Mutations in a 63-residue minibinder against an actinomycete protein

The target was the mycothiol-dependent maleylpyruvate isomerase metal-binding domain-containing protein from Actinomycetes.

Target sequence: MDRSQLWDHIHAERAALASTLAGLDPADWAHDTLCPGWTVHDVAAHVISTPQIGWRQMPGMLARNAGRGYNTMIFREVKRLGARETRESILADFERHATSRHHVPTTTSVEPLIDALLHHQDILRPLGLRHPMAPAAAALAAERVRRLAPLMGTGRLVRSIRLVATDVDWARGSGPAVRGPVQELLMLASGRAPDPELVEGDGLALVPPRPRG

Starting binder sequence: DEDEEDLRDRLTEKHGSIMFAAIKKAASNGDAKDLMELFDRFDNGEISLEGLFEILLRKAEAA

Predicted complex (target, then binder):
């Protein structure tokens, strides 16, 4: 996948997420997501904040989270954003940054794809809604997520199982297999529960009993 | 500029976590103004992307 195709996928998923958000009742913005402690409102604010974080924003953000770990910092910053932003300003930001290629400077351009794909699911699945990921995009995201696994709390899991996609030519790792659509393998590798009706294999026995979500 | 984005991704893949920790430590130690000046020089084109990463890596090694 070349860079232009990557950004096309990111922009398409942002547009789909913006459409989802605009179609929800305002009350649904207070609903829990797959991210513990984050509402739909918080997650929406987070997704569209990342095109707005450049080098100049990093020192202040990191200073106010001094002495805190990465996941605690992200949690605190997302709650801070959610408290400051309205539903209307978040939706306006999705429009304003629809085609932005800007991303947090210490991340690769794949991280915005991961954020868009996963956080869309974090909103949809608790609401009983569905939006399939494009398999090529989900495979690229899954590749990067495996490298980020220690930050996601899945380092041991990712080293212990073989992930085998059924809808795209993608397989990674070694050990007992988990088979399913690559989007569900991405959910699993990121510490989220996959749809149990869509995944199978002996590797499922190695999944920790308390996955995200 | 796709060449610049490719370079950033390669540098971040190789050095990103070390640079993040170095920026965090410098900002926590009251060096936030020095970092802002560095980033302004980068935004103004006074420092290349590779030069910025080298300076940040040096800060990481000194910490």
């Amino acid at each position: 996948m070349d860079r232009s195709q990557l950004w096309d996928h990111i922009h398409a998923e942002r547009a789909a997420l913006a459409s989802t958000l605009a179609g929800l009742d305002p009350a649904d913005w207070a609903h829990d997501t797959l991210c513990p402690g984050w509402t739909v409102h918080d997650v929406a604010a987070h997704v569209i904040s990342t095109p707005q974080i450049g080098w100049r924003q990093m020192p202040g953000m990191l200073a106010r989270n001094a002495g805190r770990g990465y996941n605690t910092m992200i949690f605190r910053e997302v709650k801070r954003l959610g408290a400051r932003e309205t539903r209307e300003s978040i939706l306006a930001d999705f429009e304003r940054h629809a085609t932005s290629r800007h991303h947090v400077p210490t991340t690769t351009s794949v991280e915005p794809l991961i954020d868009a794909l996963l956080h869309h699911q974090d909103i949809l699945r608790p609401l009983g809604l569905r939006h399939p990921m494009a398999p090529a995009a989900a495979a690229l995201a899954a590749e990067r997520v495996r490298r980020l696994a220690p930050l996601m709390g899945t380092g041991r899991l990712v080293r212990s199982i073989r992930l085998v996609a059924t809808d795209v030519d993608w397989a990674r790792g070694s050990g007992p297999a988990v088979r399913g659509p690559v989007q569900e393998l991405l959910m699993l590798a990121s510490g989220r529960a996959p749809d149990p009706e869509l995944v199978e294999g002996d590797g499922l026995a190695l999944v920790p009993p308390r996955p995200r979500g | 500029d796709e060449d610049e984005e490719d370079l950033r991704d390669r540098l971040t893949e190789k050095h990103g976590s070390i640079m993040f920790a170095a920026i965090k430590k410098a900002a926590s130690n009251g060096d936030a103004k020095d970092l802002m000046e560095l980033f302004d020089r980068f935004d103004n084109g006074e420092i290349s992307l590779e030069g910025l990463f080298e300076i940040l890596l040096r800060k990481a090694e000194a910490a």

All structures and effects on binding described here were predicted by computation, and none was measured.

1. Introduced into the template (initially the starting binder), E2->L/A32->I/F39->W produced a large predicted loss in binding. The candidate could not be placed reliably on the target, so only the old contacts offered clues. Binder E2, on helix 1, had rested against target R3. On helix 2, A32 had grazed target P59, and F39 had lain against target W55 and P59, where a larger ring may not have fitted.

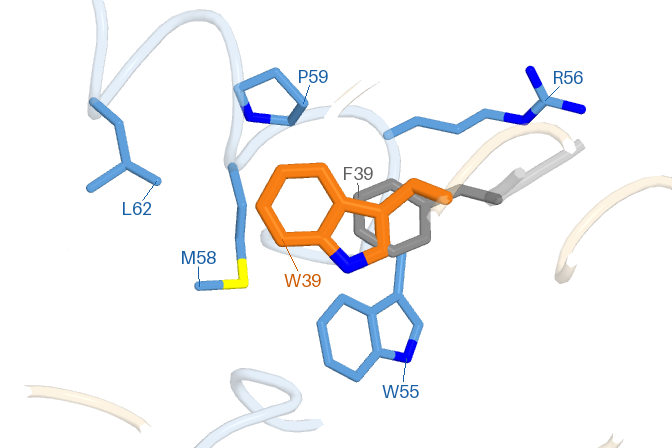
F39->W near target W55, R56 and P59, with the old side chain gray, the new one orange and target residues blue. These views use one predicted model apiece and draw its polar contacts as dashes; a bond that most other predictions lack is treated as absent in the text.

2. The predicted verdict on D6->L/I23->Y/K24->Q was an impaired binder. Its position on the target was uncertain. Leucine could not keep the salt bridge from binder D6 to target R3, and tyrosine may have crowded the space I23 filled against target W55 and L62. Binder K24 had touched target L62 and hydrogen-bonded to the backbone of target R68.

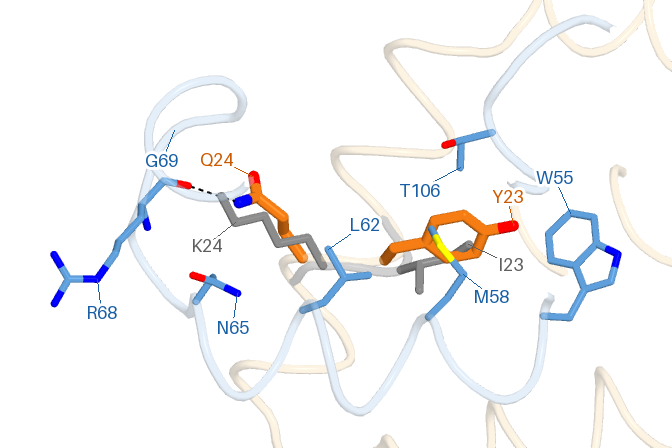
I23->Y/K24->Q near target W55, L62 and R68.

3. The D9->Q/I23->V/A32->F candidate was predicted to be a much weaker binder than the template. No dependable binding mode emerged. Binder D9 had formed a salt bridge with target R3, nestled against target T108 and S109, and hydrogen-bonded to the side chain and backbone of S109. Longer, neutral glutamine probably suited that network poorly, although the smaller residue at 23 or the bulkier one at 32 could also have contributed.

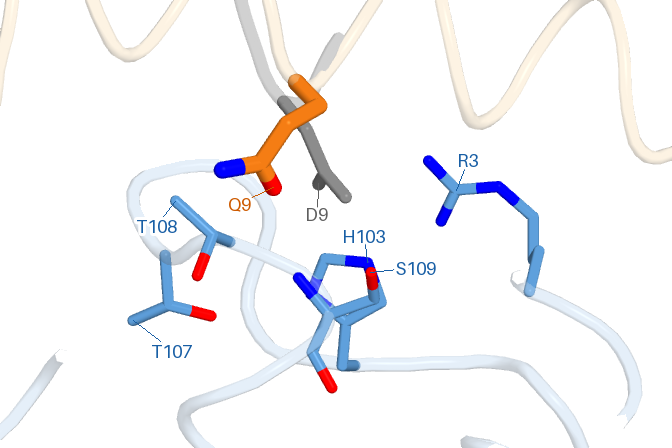
D9->Q overlaid on the template's pose, near target R3, T108 and S109.

4. The binder bearing E2->T/D9->H/A32->F was predicted to engage the target far less tightly than the template. Its placement was again unresolved. A ring replaced the compact carboxylate of binder D9, and another acid near target R3 disappeared at position 2. Because this candidate shared A32->F with the previous one, the effect of losing D9 could not be separated out.

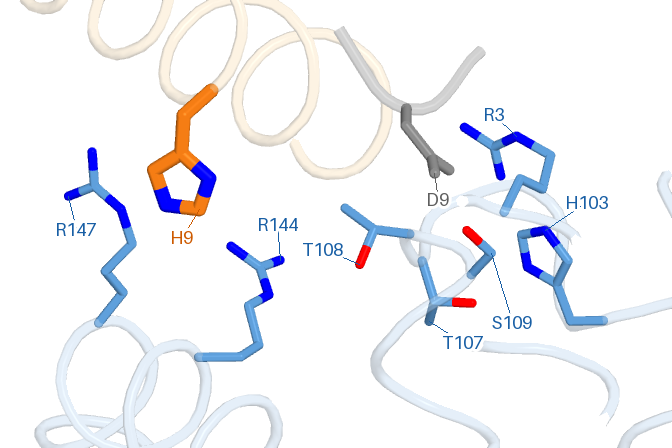
D9->H overlaid on the template's pose, near target R3, T108 and S109.

5. In the template, G16->M/F20->L/F39->K caused a large computed loss in binding. The model found no convincing arrangement. Binder F20 had occupied a mostly hydrophobic site formed by target M58, L62, Y70, M73 and T106, which leucine would probably fill less completely. Methionine added bulk where binder G16 skimmed target T106, and lysine brought a charge to the nonpolar contact with target W55 and P59.

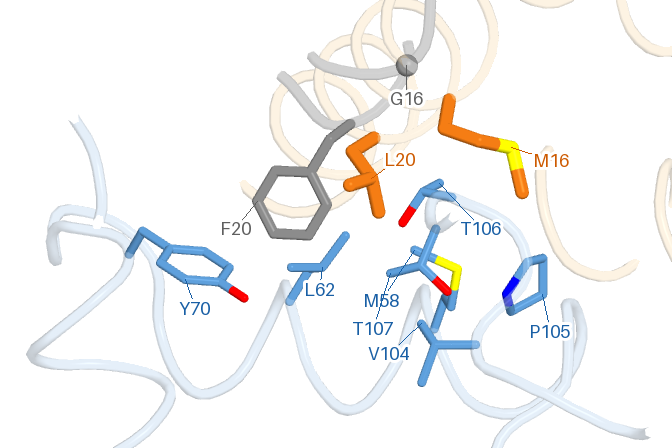
F20->L/G16->M overlaid on the template's pose, near target M58, L62, Y70 and T106.

6. For E5->D/F20->Q/F53->W, the computed verdict was impaired binding. The complex was too uncertain to show new contacts. Glutamine put a polar amide in place of the well-surrounded binder F20 ring, a plausible cost. Binder E5, which had formed salt bridges with target R3 and R101, became shorter, while F53, on helix 3 against target W55, became larger.

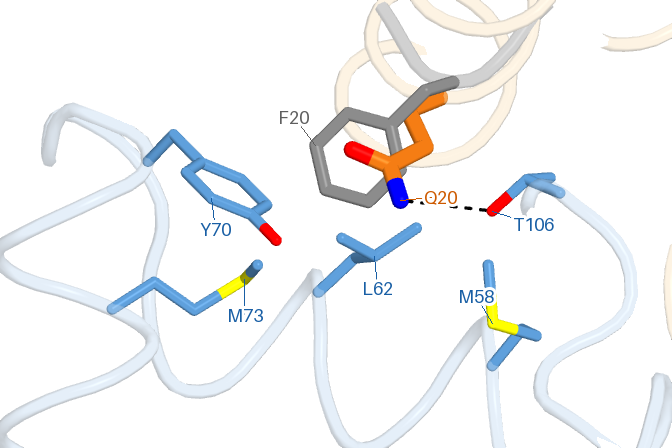
F20->Q near target M58, L62, Y70, M73 and T106.

7. The E5->D/E13->D/F42->A candidate was a weaker predicted binder than the template. It had no well-defined position on the target. Both acids kept their charge but lost reach, which may have strained the salt bridges from binder E5 to target R3 and R101 and from binder E13 to target R144 and R147. Alanine also removed the binder F42 ring from beside target W55.

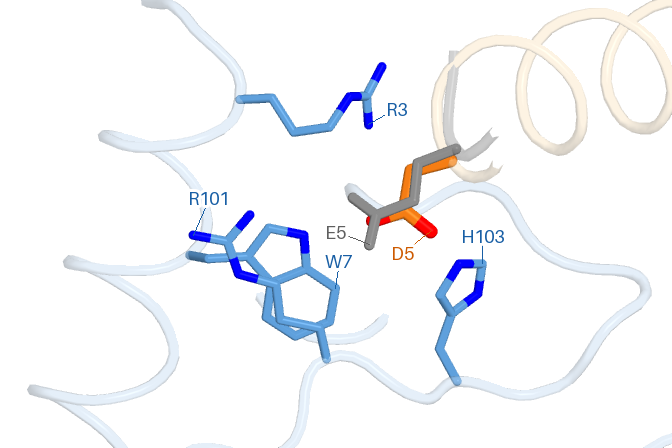
E5->D near target R3 and R101.

8. With E2->D/I23->L/F39->L, the binder was expected to hold the target less tightly than the template. These mutations were chemically conservative, yet no trustworthy complex resulted. Binder I23 and F39 had both touched target W55, so shape may have mattered there as well as hydrophobicity. The shorter acid near target R3 was another possible cause.

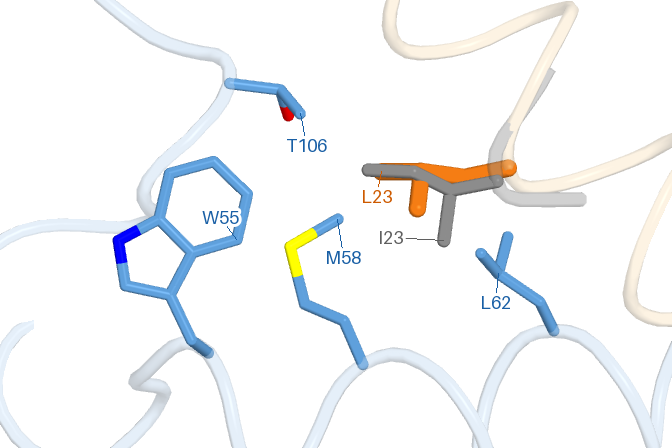
I23->L near target W55, M58 and L62.

9. Adding E2->K/A27->G/F42->M to the template produced a large predicted drop in binding. Where the candidate sat remained unclear. Lysine brought a positive charge near target R3, and methionine replaced a ring against target W55. Glycine removed the binder A27 methyl group from target P59 and A63, and may also have loosened helix 1.

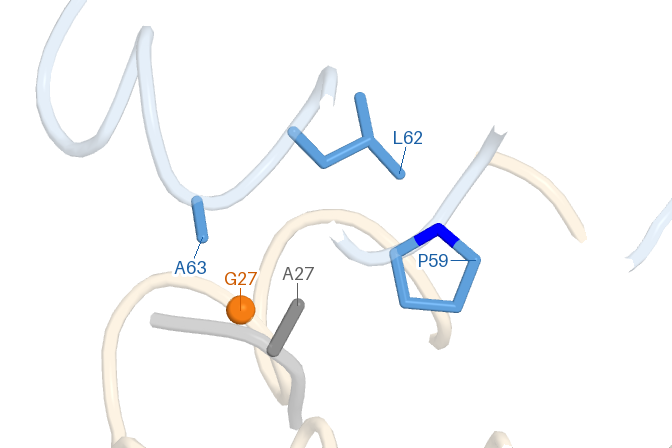
A27->G near target P59, L62 and A63.

10. The predicted verdict on R8->H/K24->R/M36->L was an improved binder. Binder R8 had only brushed target W55, H103 and P105, whereas H8 settled against P105 and hydrogen-bonded to its backbone. That was the likeliest source of the gain, though it was not tested alone. Binder L36 retained the contacts with target R56 and P59. Binder R24 stayed against target L62 but lacked the hydrogen bond to target R68 in this model. The candidate became the template.

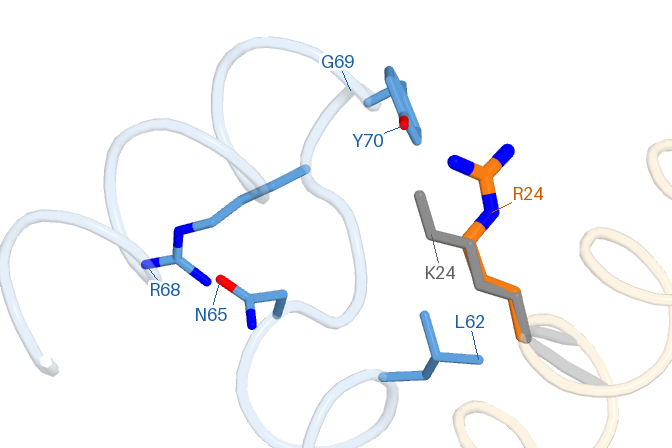
K24->R near target L62 and R68.

11. The D9->N/E13->Q/L52->K candidate was computed to be a far weaker binder than the new template. It could not be positioned with any certainty. The amides resembled the original acids in shape but could not form their salt bridges, from binder D9 to target R3 and from binder E13 to target R147. Lysine also put a charge where binder L52 had met target W55. The template was kept.

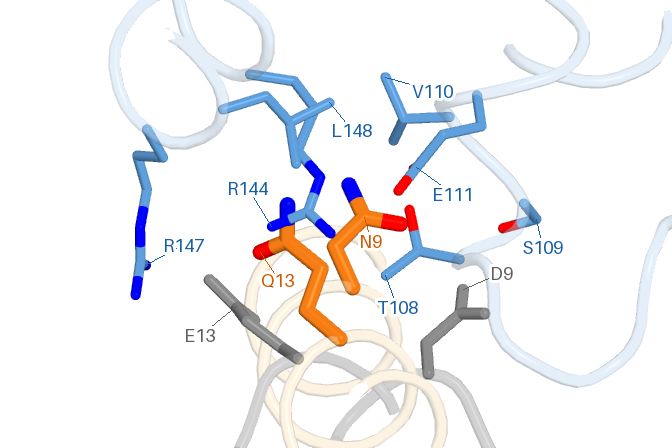
D9->N/E13->Q overlaid on the template's pose, near target T108, S109, R144 and R147.

12. The binder bearing T12->A/A32->E/K59->R was predicted to engage the target much more tightly than the template. Binder A12 kept contact with target T107 and T108 but gave up T106, and binder E5 gained a backbone hydrogen bond to target R3. The smaller residue may have let helix 1 seat better. Binder E32 reached target P59 and A63, presumably through its methylene groups, where alanine had scarcely touched P59. Binder position 59 made no consistent contact before or after. All three mutations were carried forward, with the credit unassigned.

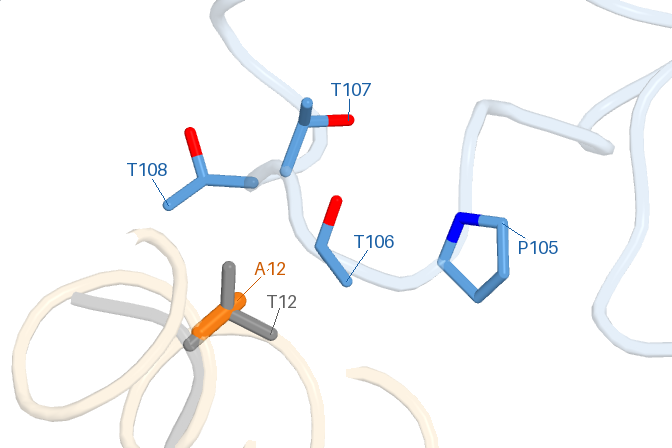
T12->A near target T106, T107 and T108.

13. Introduced into that template, R10->E/M19->T/F42->Y produced a predicted gain in binding. The contacts did not explain it. Binder position 10 still had no lasting target contact, T19 grazed target T106 as methionine had, and Y42 kept an aromatic ring against target W55. A more negative binder might have suited this arginine-rich surface, but that remained conjecture. This candidate became the template.

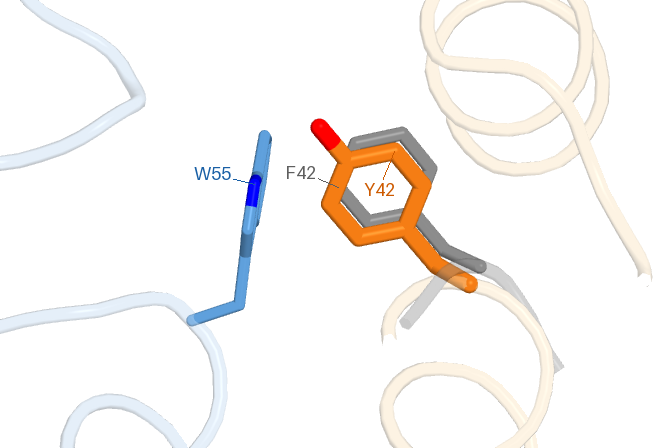
F42->Y beside target W55.

14. For T19->I/E32->R/L49->A, the modelled verdict was an impaired binder. Binder R32 only skimmed target P59 and G60, in place of the firmer glutamate contact with P59 and A63. Binder A49 lost a faint contact with target W55, and A27 no longer met target L62. New contacts from binder I19 to target W55, I23 to target P59 and D43 to target R56 apparently did not compensate. The template was unchanged.

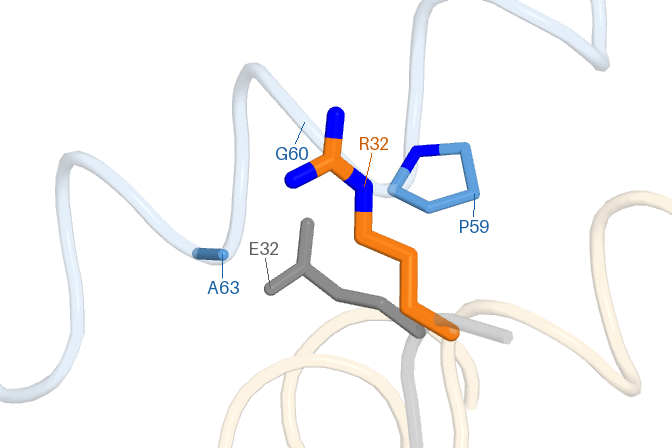
E32->R near target P59, G60 and A63.

15. The A27->G/S28->A/L56->Y candidate was a much weaker predicted binder than the template. Binder A27 had fitted against target P59, L62 and A63, but glycine merely brushed A63. Binder position 28 kept only a faint contact with target A66, Y56 lost target W55, and L36 lost target P59. Although binder T19 gained contact with target W55 and T106, the thinner packing at all three mutated sites probably dominated.

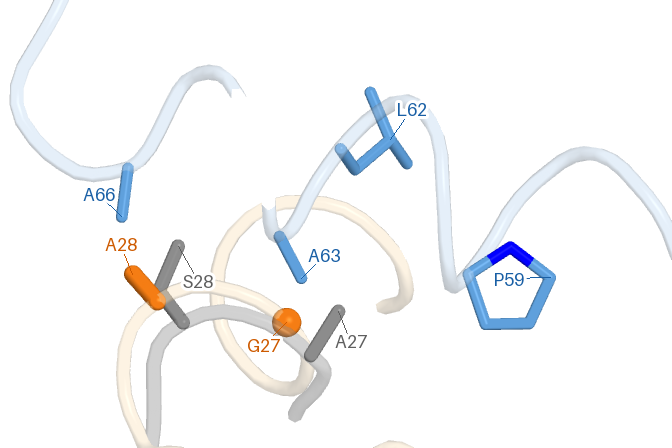
A27->G/S28->A near target P59, L62, A63 and A66.

16. With I23->M/E32->L/L35->D, the binder was computed to grip the target less tightly than the template. Binder M23 and L32 kept their predecessors' partners, but D35 largely withdrew from target P59, a nonpolar ring with little to offer a carboxylate. Binder A27 lost target P59 and A63, and L36 lost target R56. Meanwhile binder T19, F20 and R24 gained target T106, M61 and Y70, respectively, suggesting a shift away from P59.

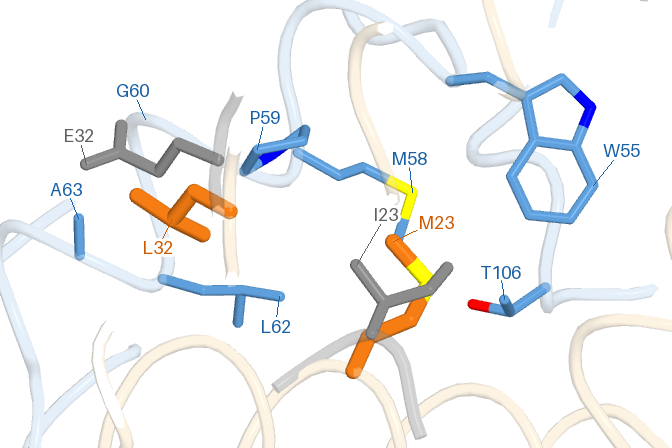
I23->M/E32->L near target W55, M58, P59, L62 and A63.

17. In the template, R24->S/E32->R/R58->E produced essentially no net change in predicted binding. Binder R24, which in this template hydrogen-bonded to the backbone of target R68, gave way to a serine that kept only the target L62 contact. Binder R32 lay against target P59 and A63 this time, and binder position 58 still had no consistent partner. Unless the effects cancelled, neither that hydrogen bond nor an acid at 32 was essential. The template was retained.

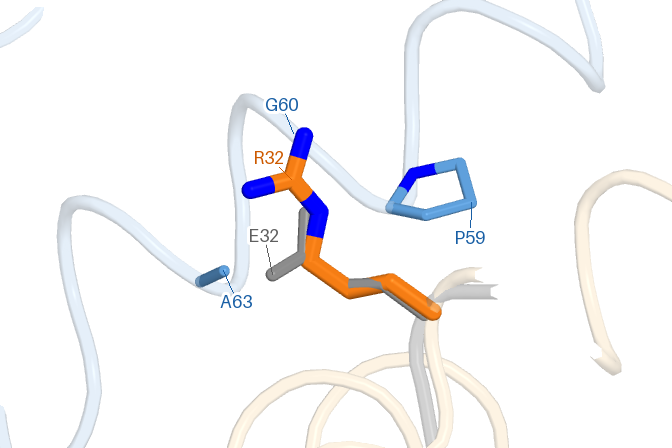
E32->R beside target P59, G60 and A63.

18. The predicted verdict on D6->Y/E32->I/F53->L was a severely impaired binder. Binder Y6 touched target R3 but could not replace the salt bridge, and binder E2 came close to the like-charged target D2. Binder I32 kept target P59 but lost A63. Binder L53 still met target W55, though L56 lost it and L36 lost target P59. Added contacts from binder T19 to target W55 and T106 apparently did not offset these losses.

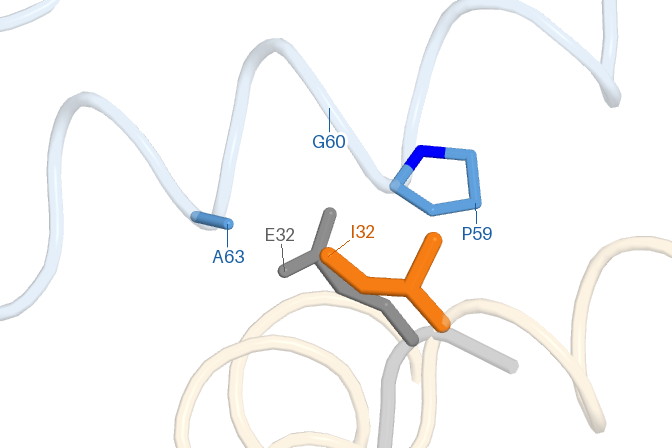
E32->I near target P59, G60 and A63.

Candidate 13 was the best design overall, with a confidently modelled interface and much stronger predicted binding than the starting binder. It carried R8->H/R10->E/T12->A/M19->T/K24->R/A32->E/M36->L/F42->Y/K59->R.

Final binder sequence: DEDEEDLHDELAEKHGSITFAAIRKAASNGDEKDLLELFDRYDNGEISLEGLFEILLRRAEAA

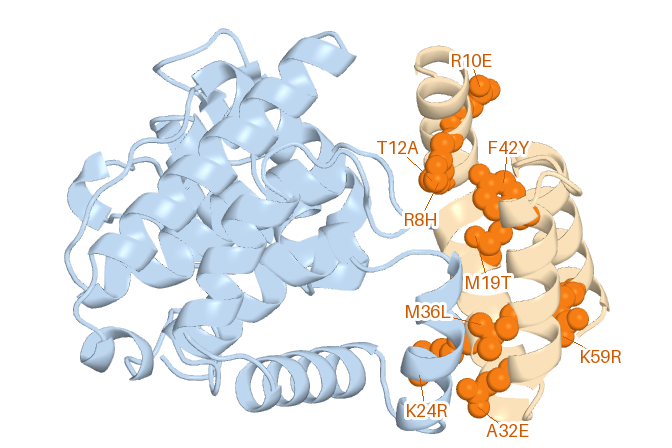
The final complex, with the target pale blue, the binder pale orange and the side chains that differ from the start as orange spheres.

Because mutations always came in threes, preferences at single positions were inferences. Along helix 1, the predictions favored keeping the acids: binder E5, D6 and D9 around target R3, with E5 also reaching target R101 and D9 bonding to target S109, and binder E13 at target R147. Every candidate that neutralized or shortened one fared worse. Binder H8 and a small A12 appeared to suit the target loop from P105 to T108.

In the hydrophobic region, the predictions favored binder F20 among target M58, L62, Y70 and M73, I23 against target W55 and L62, and A27, L35 and L36 around target P59. They also favored surrounding target W55 with aromatic binder residues at 39, 42 and 53 and leucines at 52 and 56, with binder D40 paired to neighboring target R56. Binder position 24 tolerated lysine, arginine or serine. Position 32 accepted glutamate and, in one candidate, arginine, while isoleucine, leucine and phenylalanine there appeared only in weaker predicted binders. The predictions argued against glycine at 27, charges at 35, 39 or 52, and replacing F20, I23 or F39, even with similar hydrophobic residues.